Biochemist: The target is an ASCH domain-containing protein from Pseudomonadota, with this sequence: MKKLHLVLAGRWYDKIAQGEKTSEYRECKPYWNDRLGRVAYDIGSGARYSVVFHRGYTARTMEFVIDDVFQTTAKNDLNLPRVWEIKLGTKIS

The starting minibinder is: MSVDEILARAKANYGLDAELEFIREEKGPRPTEYLFRDDNGRELAIYYFESPDPNRERLVAFYLD

This is the structural model for those sequences.
């Protein structure tokens, strides 16, 4: 299973760990377009991905299956008109 | 989705401002590929994955070289 590594600020990390937050969002900018576009293409083509969240720059991590990666205009916690959405599935670890 | 719509969405999503010449469309179940060439001769592929959810768009673009 392919892995995507993301660093989260502690507050957002903790919200995901507690089940309060079931999606992670990123700006549609070149850095994220490249990284998340590859993930979205692979998932759309049948690959399985997980995301490994790192709590800041500490050694704490947790891993979730990625259910989907897509662009959306729906409400998001970045308050942007268009974002990448990483929809989380089952917690692996 | 028409070629013009795909290109417009890709330009909006990826901030593309190059002039692109449409070369071919290759329909598939997942994805449909749209191939373009820019004015520098580079080939750009746009991949569209159909989604039943109107809020989820999987449209990705890669230069092939």
């Amino acid at each position: 299973m392919k892995k995507l590594h993301l660093v989260l600020a502690g507050r957002w990390y903790d919200k995901i760990a507690q089940g309060e937050k079931t999606s992670e969002y990123r700006e549609c900018k070149p850095y994220w377009n490249d990284r998340l576009g590859r993930v979205a293409y692979d998932i759309g083509s049948g690959a399985r991905y997980s995301v490994v969240f790192h709590r800041g720059y500490t050694a704490r991590t947790m891993e979730f299956v990625i259910d989907d990666v897509f662009q959306t205009t729906a409400k998001n916690d970045l308050n942007l008109p268009r974002v990448w959405e990483i929809k989380l599935g089952t917690k692996i670890s | 989705m028409s070629v013009d719509e795909i290109l417009a969405r890709a330009k909006a999503n990826y901030g593309l401002d190059a002039e692109l010449e449409f070369i071919r469309e290759e329909k598939g179940p997942r994805p449909t590929e749209y191939l373009f060439r820019d004015d520098n001769g580079r080939e750009l592929a746009i991949y569209y994955f159909e989604s039943p959810d109107p809020n989820r768009e999987r449209l990705v673009a890669f230069y092939l070289d």

Structural biologist: Every structure and binding effect we discuss is a computational prediction, not a measurement.

Biochemist: Does the R56F candidate improve binding to the target?

Structural biologist: No, a large regression is predicted. The binder's Arg56, on strand 4, forms a salt bridge with target Asp68 and lies against Phe70 and the like-charged Lys87. With phenylalanine, no reliable binding arrangement emerges, so this partly charged patch may need arginine's long, flexible, polar side chain.

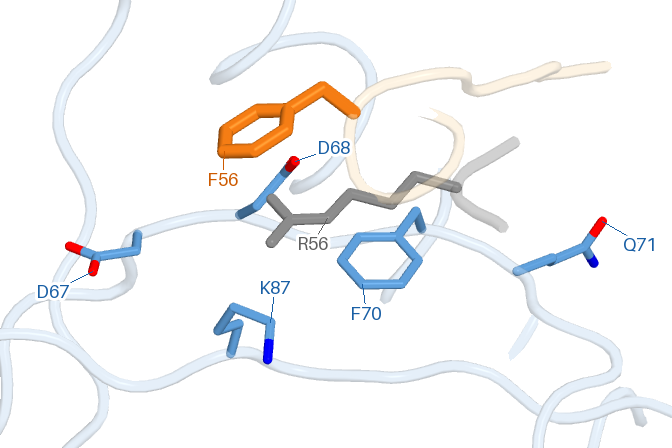
R56F overlaid on the parent's pose, with the old side chain gray, the new one orange, and target residues including Asp68, Phe70 and Lys87 blue. Only one of the repeated predictions is pictured each time, with dashes for its possible hydrogen bonds; only those that persist from model to model count as bonds in the text.

Biochemist: Does R56Q with R58E favour binding or disfavour it?

Structural biologist: It strongly disfavours predicted binding, leaving the binder's placement uncertain. Both strand 4 arginines pair with target Asp68, and Arg58 also touches the target's Ala40, Gly44 and Phe70. Glutamate could repel Asp68, though either substitution may be responsible.

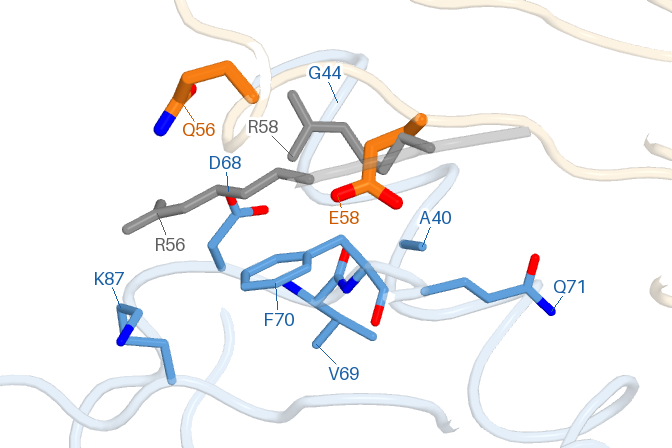
R56Q and R58E overlaid on the parent's pose, near target Asp68, Phe70 and Lys87.

Biochemist: Is binding worse or better with Y14I, R56K, E57F and F62Q?

Structural biologist: Far worse in the prediction, with no dependable complex. Lysine keeps the charge at 56, but Glu57's salt bridge to target Arg82 is forfeited. So are the rings of Tyr14, against target Asn33, and Phe62, against target Gly37, Arg38 and Tyr41. Their effects cannot be separated.

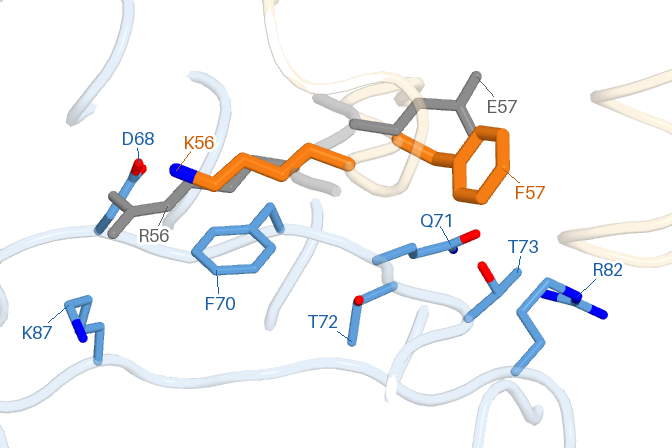
R56K and E57F beside target Asp68, Phe70, Gln71 and Arg82.

Biochemist: Is F49P with R58Q likely to hurt the interaction?

Structural biologist: Yes, it is expected to hurt badly, and the binder finds no clear position. Its Phe49, on strand 3, rests against target Tyr41 and Gly44. Proline removes that ring and may distort the strand, while neutral glutamine cannot form a salt bridge with target Asp68.

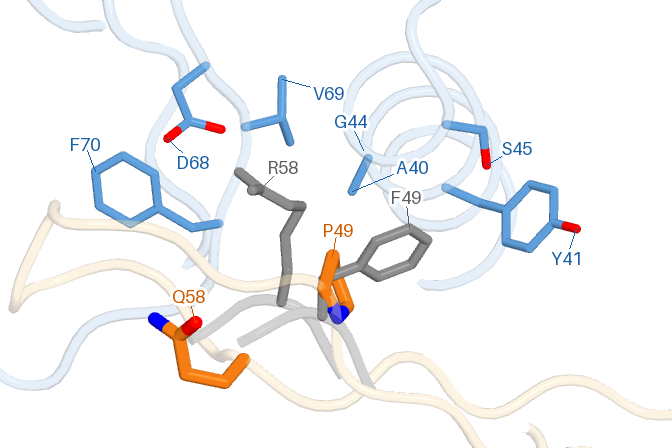
F49P and R58Q overlaid on the parent's pose, near target Tyr41, Gly44 and Asp68.

Biochemist: Is R56Y with R58L an improvement?

Structural biologist: No, a severe predicted regression, without a trustworthy binding mode. Both side chains could in principle cover target Phe70, but neither complements the charge of nearby Asp68. I infer that hydrophobic bulk is not enough here.

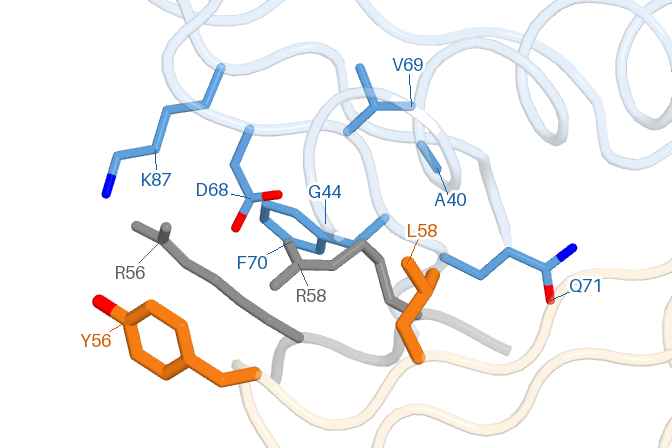
R56Y and R58L beside target Ala40, Asp68 and Phe70.

Biochemist: Does Y14F favour binding or disfavour it?

Structural biologist: Neither, it seems from the prediction. This helix 1 residue touches target Asn33 with or without its hydroxyl, which therefore looks dispensable, although binder Asn13 stops packing against target Gln71. The starting design remains the parent sequence.

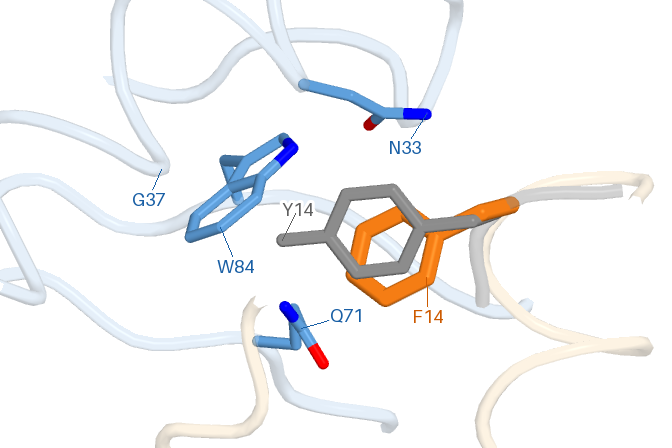
Y14F beside target Asn33, Gly37, Gln71 and Trp84.

Biochemist: Is binding worse or better with N13Q, Y47I, F49P and N55S?

Structural biologist: Much worse, as modelled, and the new contacts are uncertain. In the parent, Asn13 hydrogen-bonds to target Gln71 and Arg82, Asn55's backbone bonds to target Thr72, and Tyr47 and Phe49 both meet target Tyr41. Losing those rings and putting proline in a strand are plausible causes, but neither is isolated.

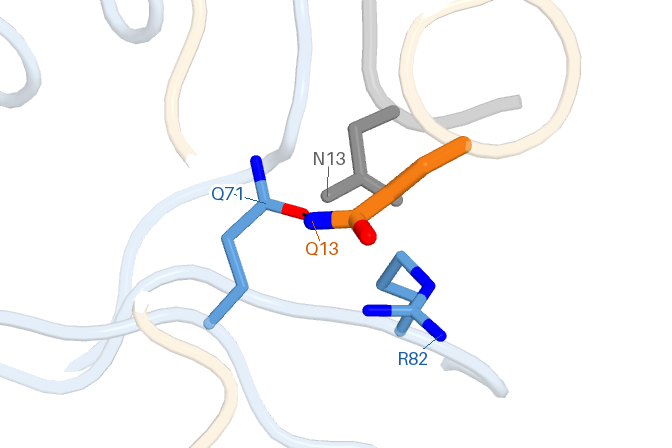
N13Q beside target Gln71 and Arg82.

Biochemist: Is F49W likely to hurt the interaction?

Structural biologist: No, it is predicted to help, and this candidate becomes the parent sequence. Tryptophan keeps the contacts with target Tyr41 and Gly44 and adds a hydrogen bond to Gly44's backbone, using a ring NH that phenylalanine lacks. Binder Asn55 also gains hydrogen bonds to target Thr73.

These gains apparently outweigh the costs: binder Asn13 lets go of target Gln71, binder Arg56 loses its salt bridge to target Asp68, and binder Arg9 approaches the target's like-charged Arg82.

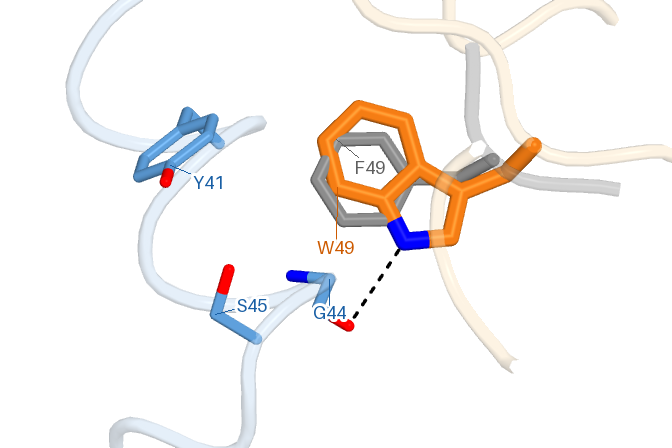
F49W beside target Tyr41, Gly44 and Ser45.

Biochemist: Does W49H with N55Q improve on that?

Structural biologist: No, computed binding falls sharply, and no convincing complex forms. Histidine offers target Tyr41 less surface than tryptophan does, which may be the cause. However, the binder loop bonded to target Thr72 and Thr73 changes at the same time.

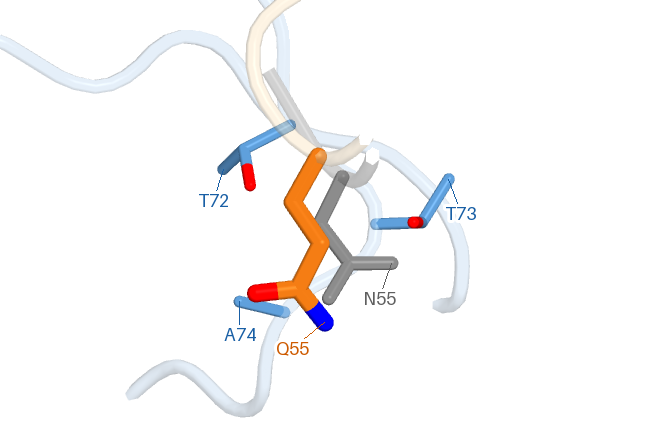
N55Q beside target Thr72, Thr73 and Ala74.

Biochemist: Do N55K and R58K favour binding or disfavour it?

Structural biologist: They heavily disfavour it in the model. Lys55 keeps the backbone bond to target Thr72 but loses those to Thr73. Lys58 keeps the salt bridge to target Asp68 but no longer touches Ala40 or Gly44. Elsewhere, binder Pro31 meets target Tyr41, while hydrogen bonds vanish between binder Asn13 and target Arg82, and between binder Leu59 and target Gln71. The thinner bonding network may explain the result.

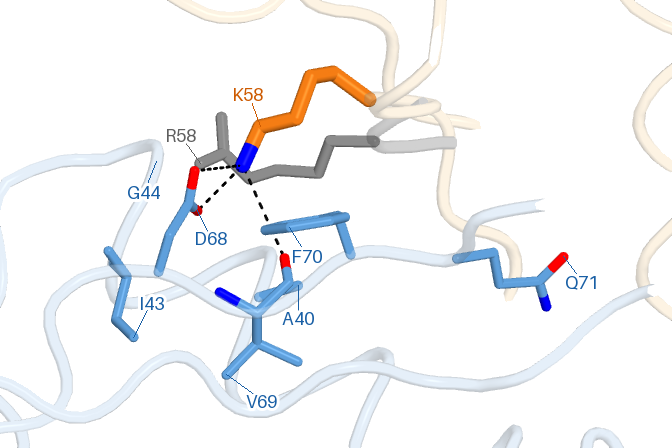
R58K beside target Ala40, Gly44, Asp68 and Phe70.

Biochemist: Is binding worse or better with Y14F, N55Q, R58K and V60A?

Structural biologist: Better, by prediction, and all four enter the parent sequence. Phe14 reaches target Gln71 and Trp84 as well as Asn33. Gln55 keeps the backbone bonds to target Thr72 and Thr73, trading a side-chain bond for contact with Ala74. Lys58 pairs with target Asp68 and lies along Phe70. Ala60, on strand 4, stays against target Gly37 but leaves Tyr41.

Binder Asn13 regains its bond to target Gln71, and binder Tyr63's backbone bonds to target Arg38, while Trp49's bond to target Gly44 disappears. Perhaps the smaller alanine lets the surfaces settle differently, but no single substitution can take the credit. N55Q and R58K are evidently tolerated in this combination.

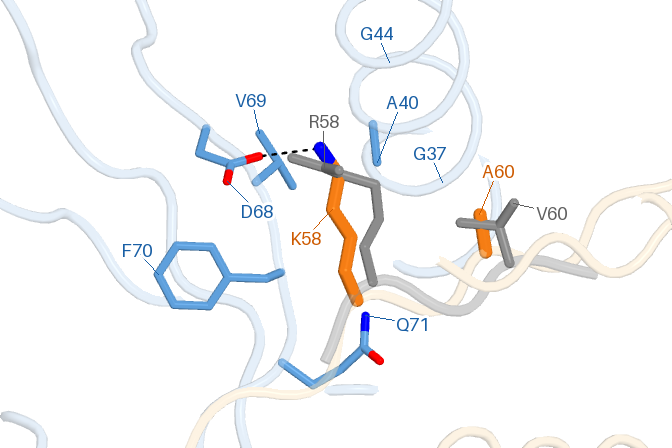
R58K and V60A beside target Gly37, Ala40, Asp68 and Phe70.

Biochemist: Are E26T and Y47F likely to hurt the interaction?

Structural biologist: Yes, the predicted harm is large, and the binder cannot be placed reliably. Its Glu26, on strand 1, has no consistent target contact, whereas Tyr47, on strand 3, leans on target Tyr41. That makes Y47F the likelier suspect, though this pair cannot establish it.

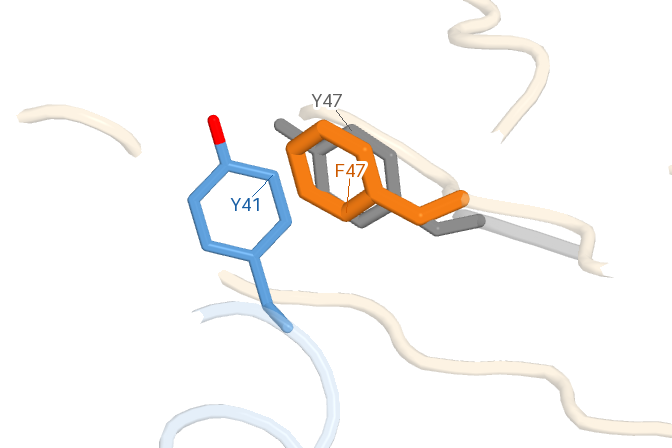
Y47F beside target Tyr41.

Biochemist: Does Y47F with F62L represent an improvement?

Structural biologist: No, a major regression in modelled binding, with no well-defined interface. In the parent, the rings at 47 and 62 both touch target Tyr41, so altering them together may disturb the packing around that helix.

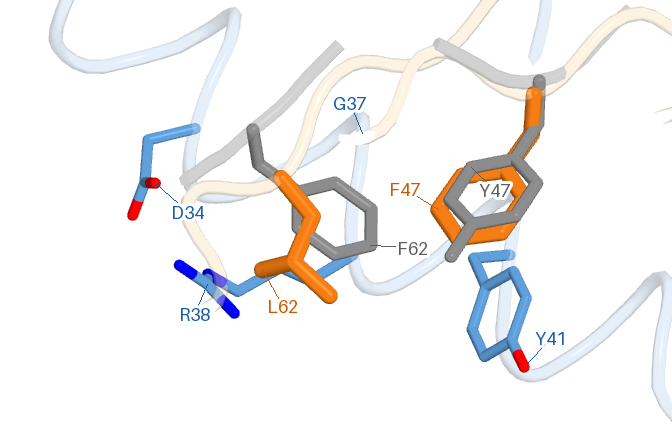
Y47F and F62L overlaid on the parent's pose, near target Gly37, Arg38 and Tyr41.

Biochemist: Does F62L alone favour binding or disfavour it?

Structural biologist: It is predicted to disfavour it greatly, and the docking becomes uncertain. Phe62, on strand 4, covers target Gly37, Arg38 and Tyr41. Leucine is also hydrophobic, but smaller and branched, and may fit that surface less well in this particular parent.

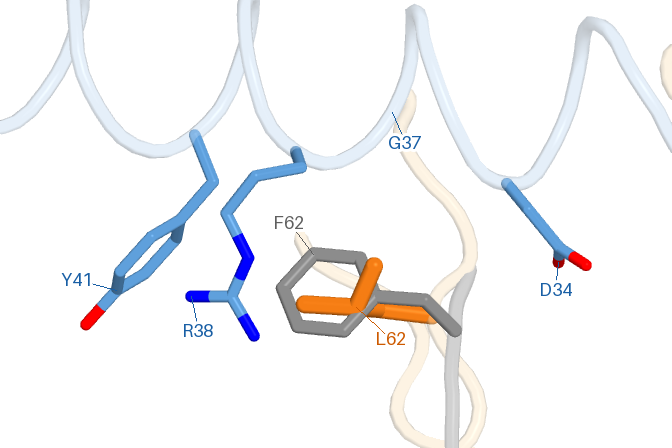
F62L beside target Asp34, Gly37, Arg38 and Tyr41.

Biochemist: Is binding worse or better with Y47M and W49L?

Structural biologist: Far worse, as computed, with no credible arrangement. Binder Tyr47 and Trp49 both contact target Tyr41, and the tryptophan also covers target Ala40 and Gly44. Since the replacements are hydrophobic, ring shape or polar groups may matter as well.

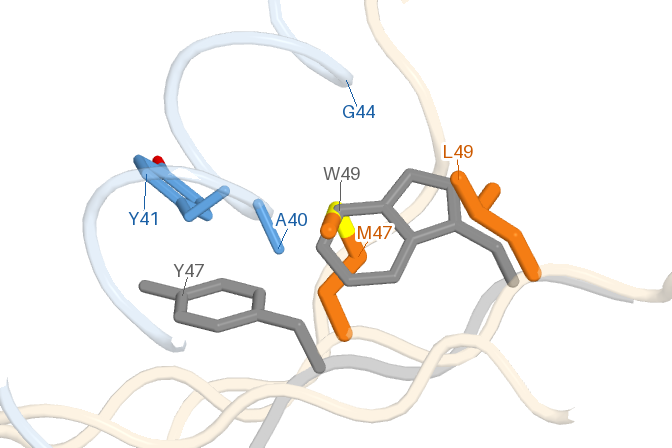
Y47M and W49L beside target Ala40, Tyr41 and Gly44.

Biochemist: Is Y47F by itself likely to hurt?

Structural biologist: Yes, predicted binding suffers badly, and the binder has no settled position. Only a hydroxyl is removed, so it appears important. Yet Tyr47 is seen only packing against target Tyr41, and the contacts do not explain so large an effect.

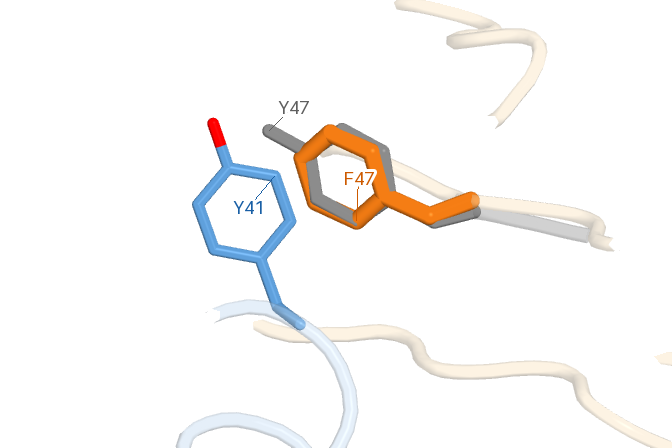
Y47F next to target Tyr41.

Biochemist: Does the candidate with F14I and F62L improve binding?

Structural biologist: Yes, a predicted improvement, making it the parent sequence. Ile14 retains contact with target Asn33, Gln71 and Trp84, and its backbone now hydrogen-bonds to Asn33. Leu62 covers target Gly37, Arg38 and Tyr41, just as phenylalanine does. Binder Ala12 gains a backbone bond to target Arg82, while binder Asn13 swaps its bond to target Gln71 for packing.

Because F62L alone is so damaging in the same parent, the positions appear coupled. Isoleucine may let helix 1 sit in a way that accommodates leucine across the interface.

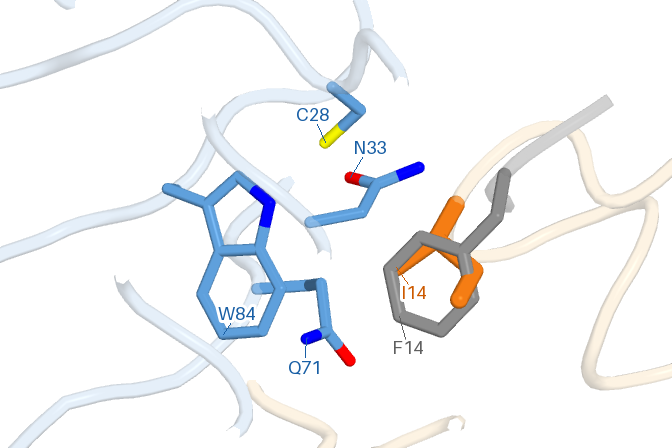
F14I beside target Cys28, Asn33, Gln71 and Trp84.

Biochemist: Do A12R, N13D, E57N and L62Q favour binding or disfavour it?

Structural biologist: They strongly disfavour modelled binding, leaving no reliable contacts to read. The parent's Ala12 and Asn13 bond to target Arg82, and Glu57 pairs backbone to backbone with target Gln71. Arginine at 12 could repel Arg82, and glutamine at 62 could spoil hydrophobic packing on the target helix, but the blame cannot be apportioned.

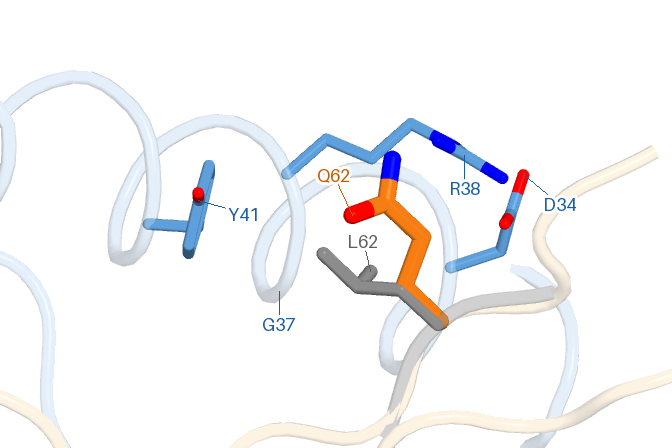
L62Q overlaid on the parent's pose, near target Gly37, Arg38 and Tyr41.

Biochemist: Is binding worse or better with L64K and D65N?

Structural biologist: Neither; predicted binding is about unchanged, so the parent sequence stays. These terminal loop residues have no lasting target contact before or after, which probably explains the tolerance. Binder Tyr63 loses its backbone bond to target Arg38 at little apparent cost.

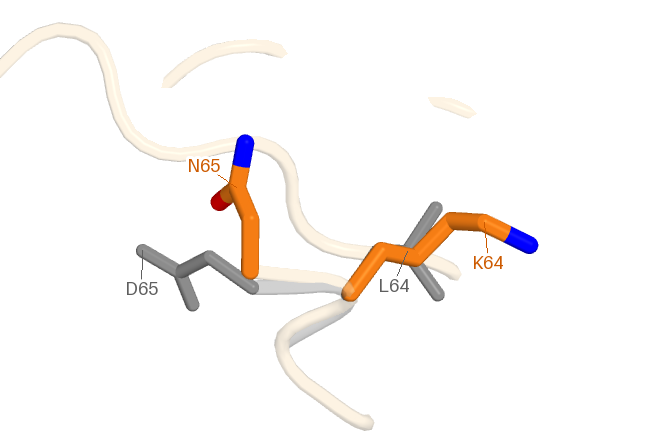
L64K and D65N, with no target residue close enough to draw.

Biochemist: Which design is best overall?

Structural biologist: The one carrying Y14I, F49W, N55Q, R58K, V60A and F62L relative to the start. It is predicted to bind far better than the starting design, with a confidently modelled interface: MSVDEILARAKANIGLDAELEFIREEKGPRPTEYLFRDDNGRELAIYYWESPDPQREKLAALYLD

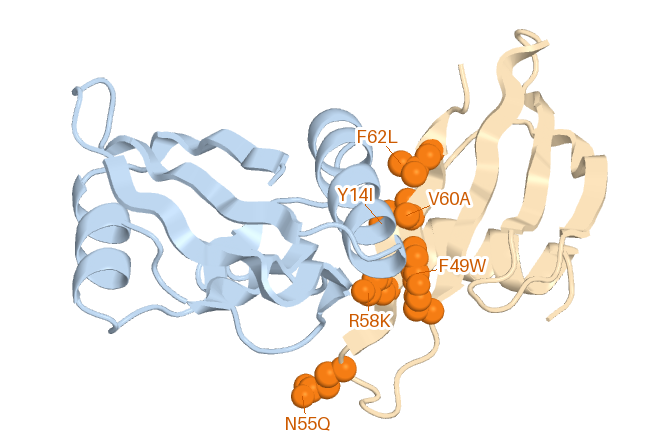
The final complex, with the target pale blue, the binder pale orange and side chains that differ from the start as orange spheres.

Biochemist: What does this target want from a binder?

Structural biologist: Against the target helix bearing Gly37, Arg38 and Tyr41, the predictions favour tyrosine at 47, tryptophan at 49, a small residue at 60 and a hydrophobic one at 62. Leucine at 62 is favoured only alongside isoleucine at 14, which sits against target Asn33, Gln71 and Trp84.

Along the target strand, they favour keeping Arg56 against target Phe70, and a positive side chain at 58 for target Asp68. The binder's backbone at 55, 57 and 59 bonds to the target stretch from Gln71 to Thr73, while the small Ala12 and polar Asn13 engage target Arg82.

The predictions argue against phenylalanine at 47 or 56. Combinations that remove the positive charge at 58, put proline or another smaller residue at 49, or make 62 polar also fare badly. Each substitution needs judging in context, since one that lowers predicted binding alone can belong to a combination that raises it.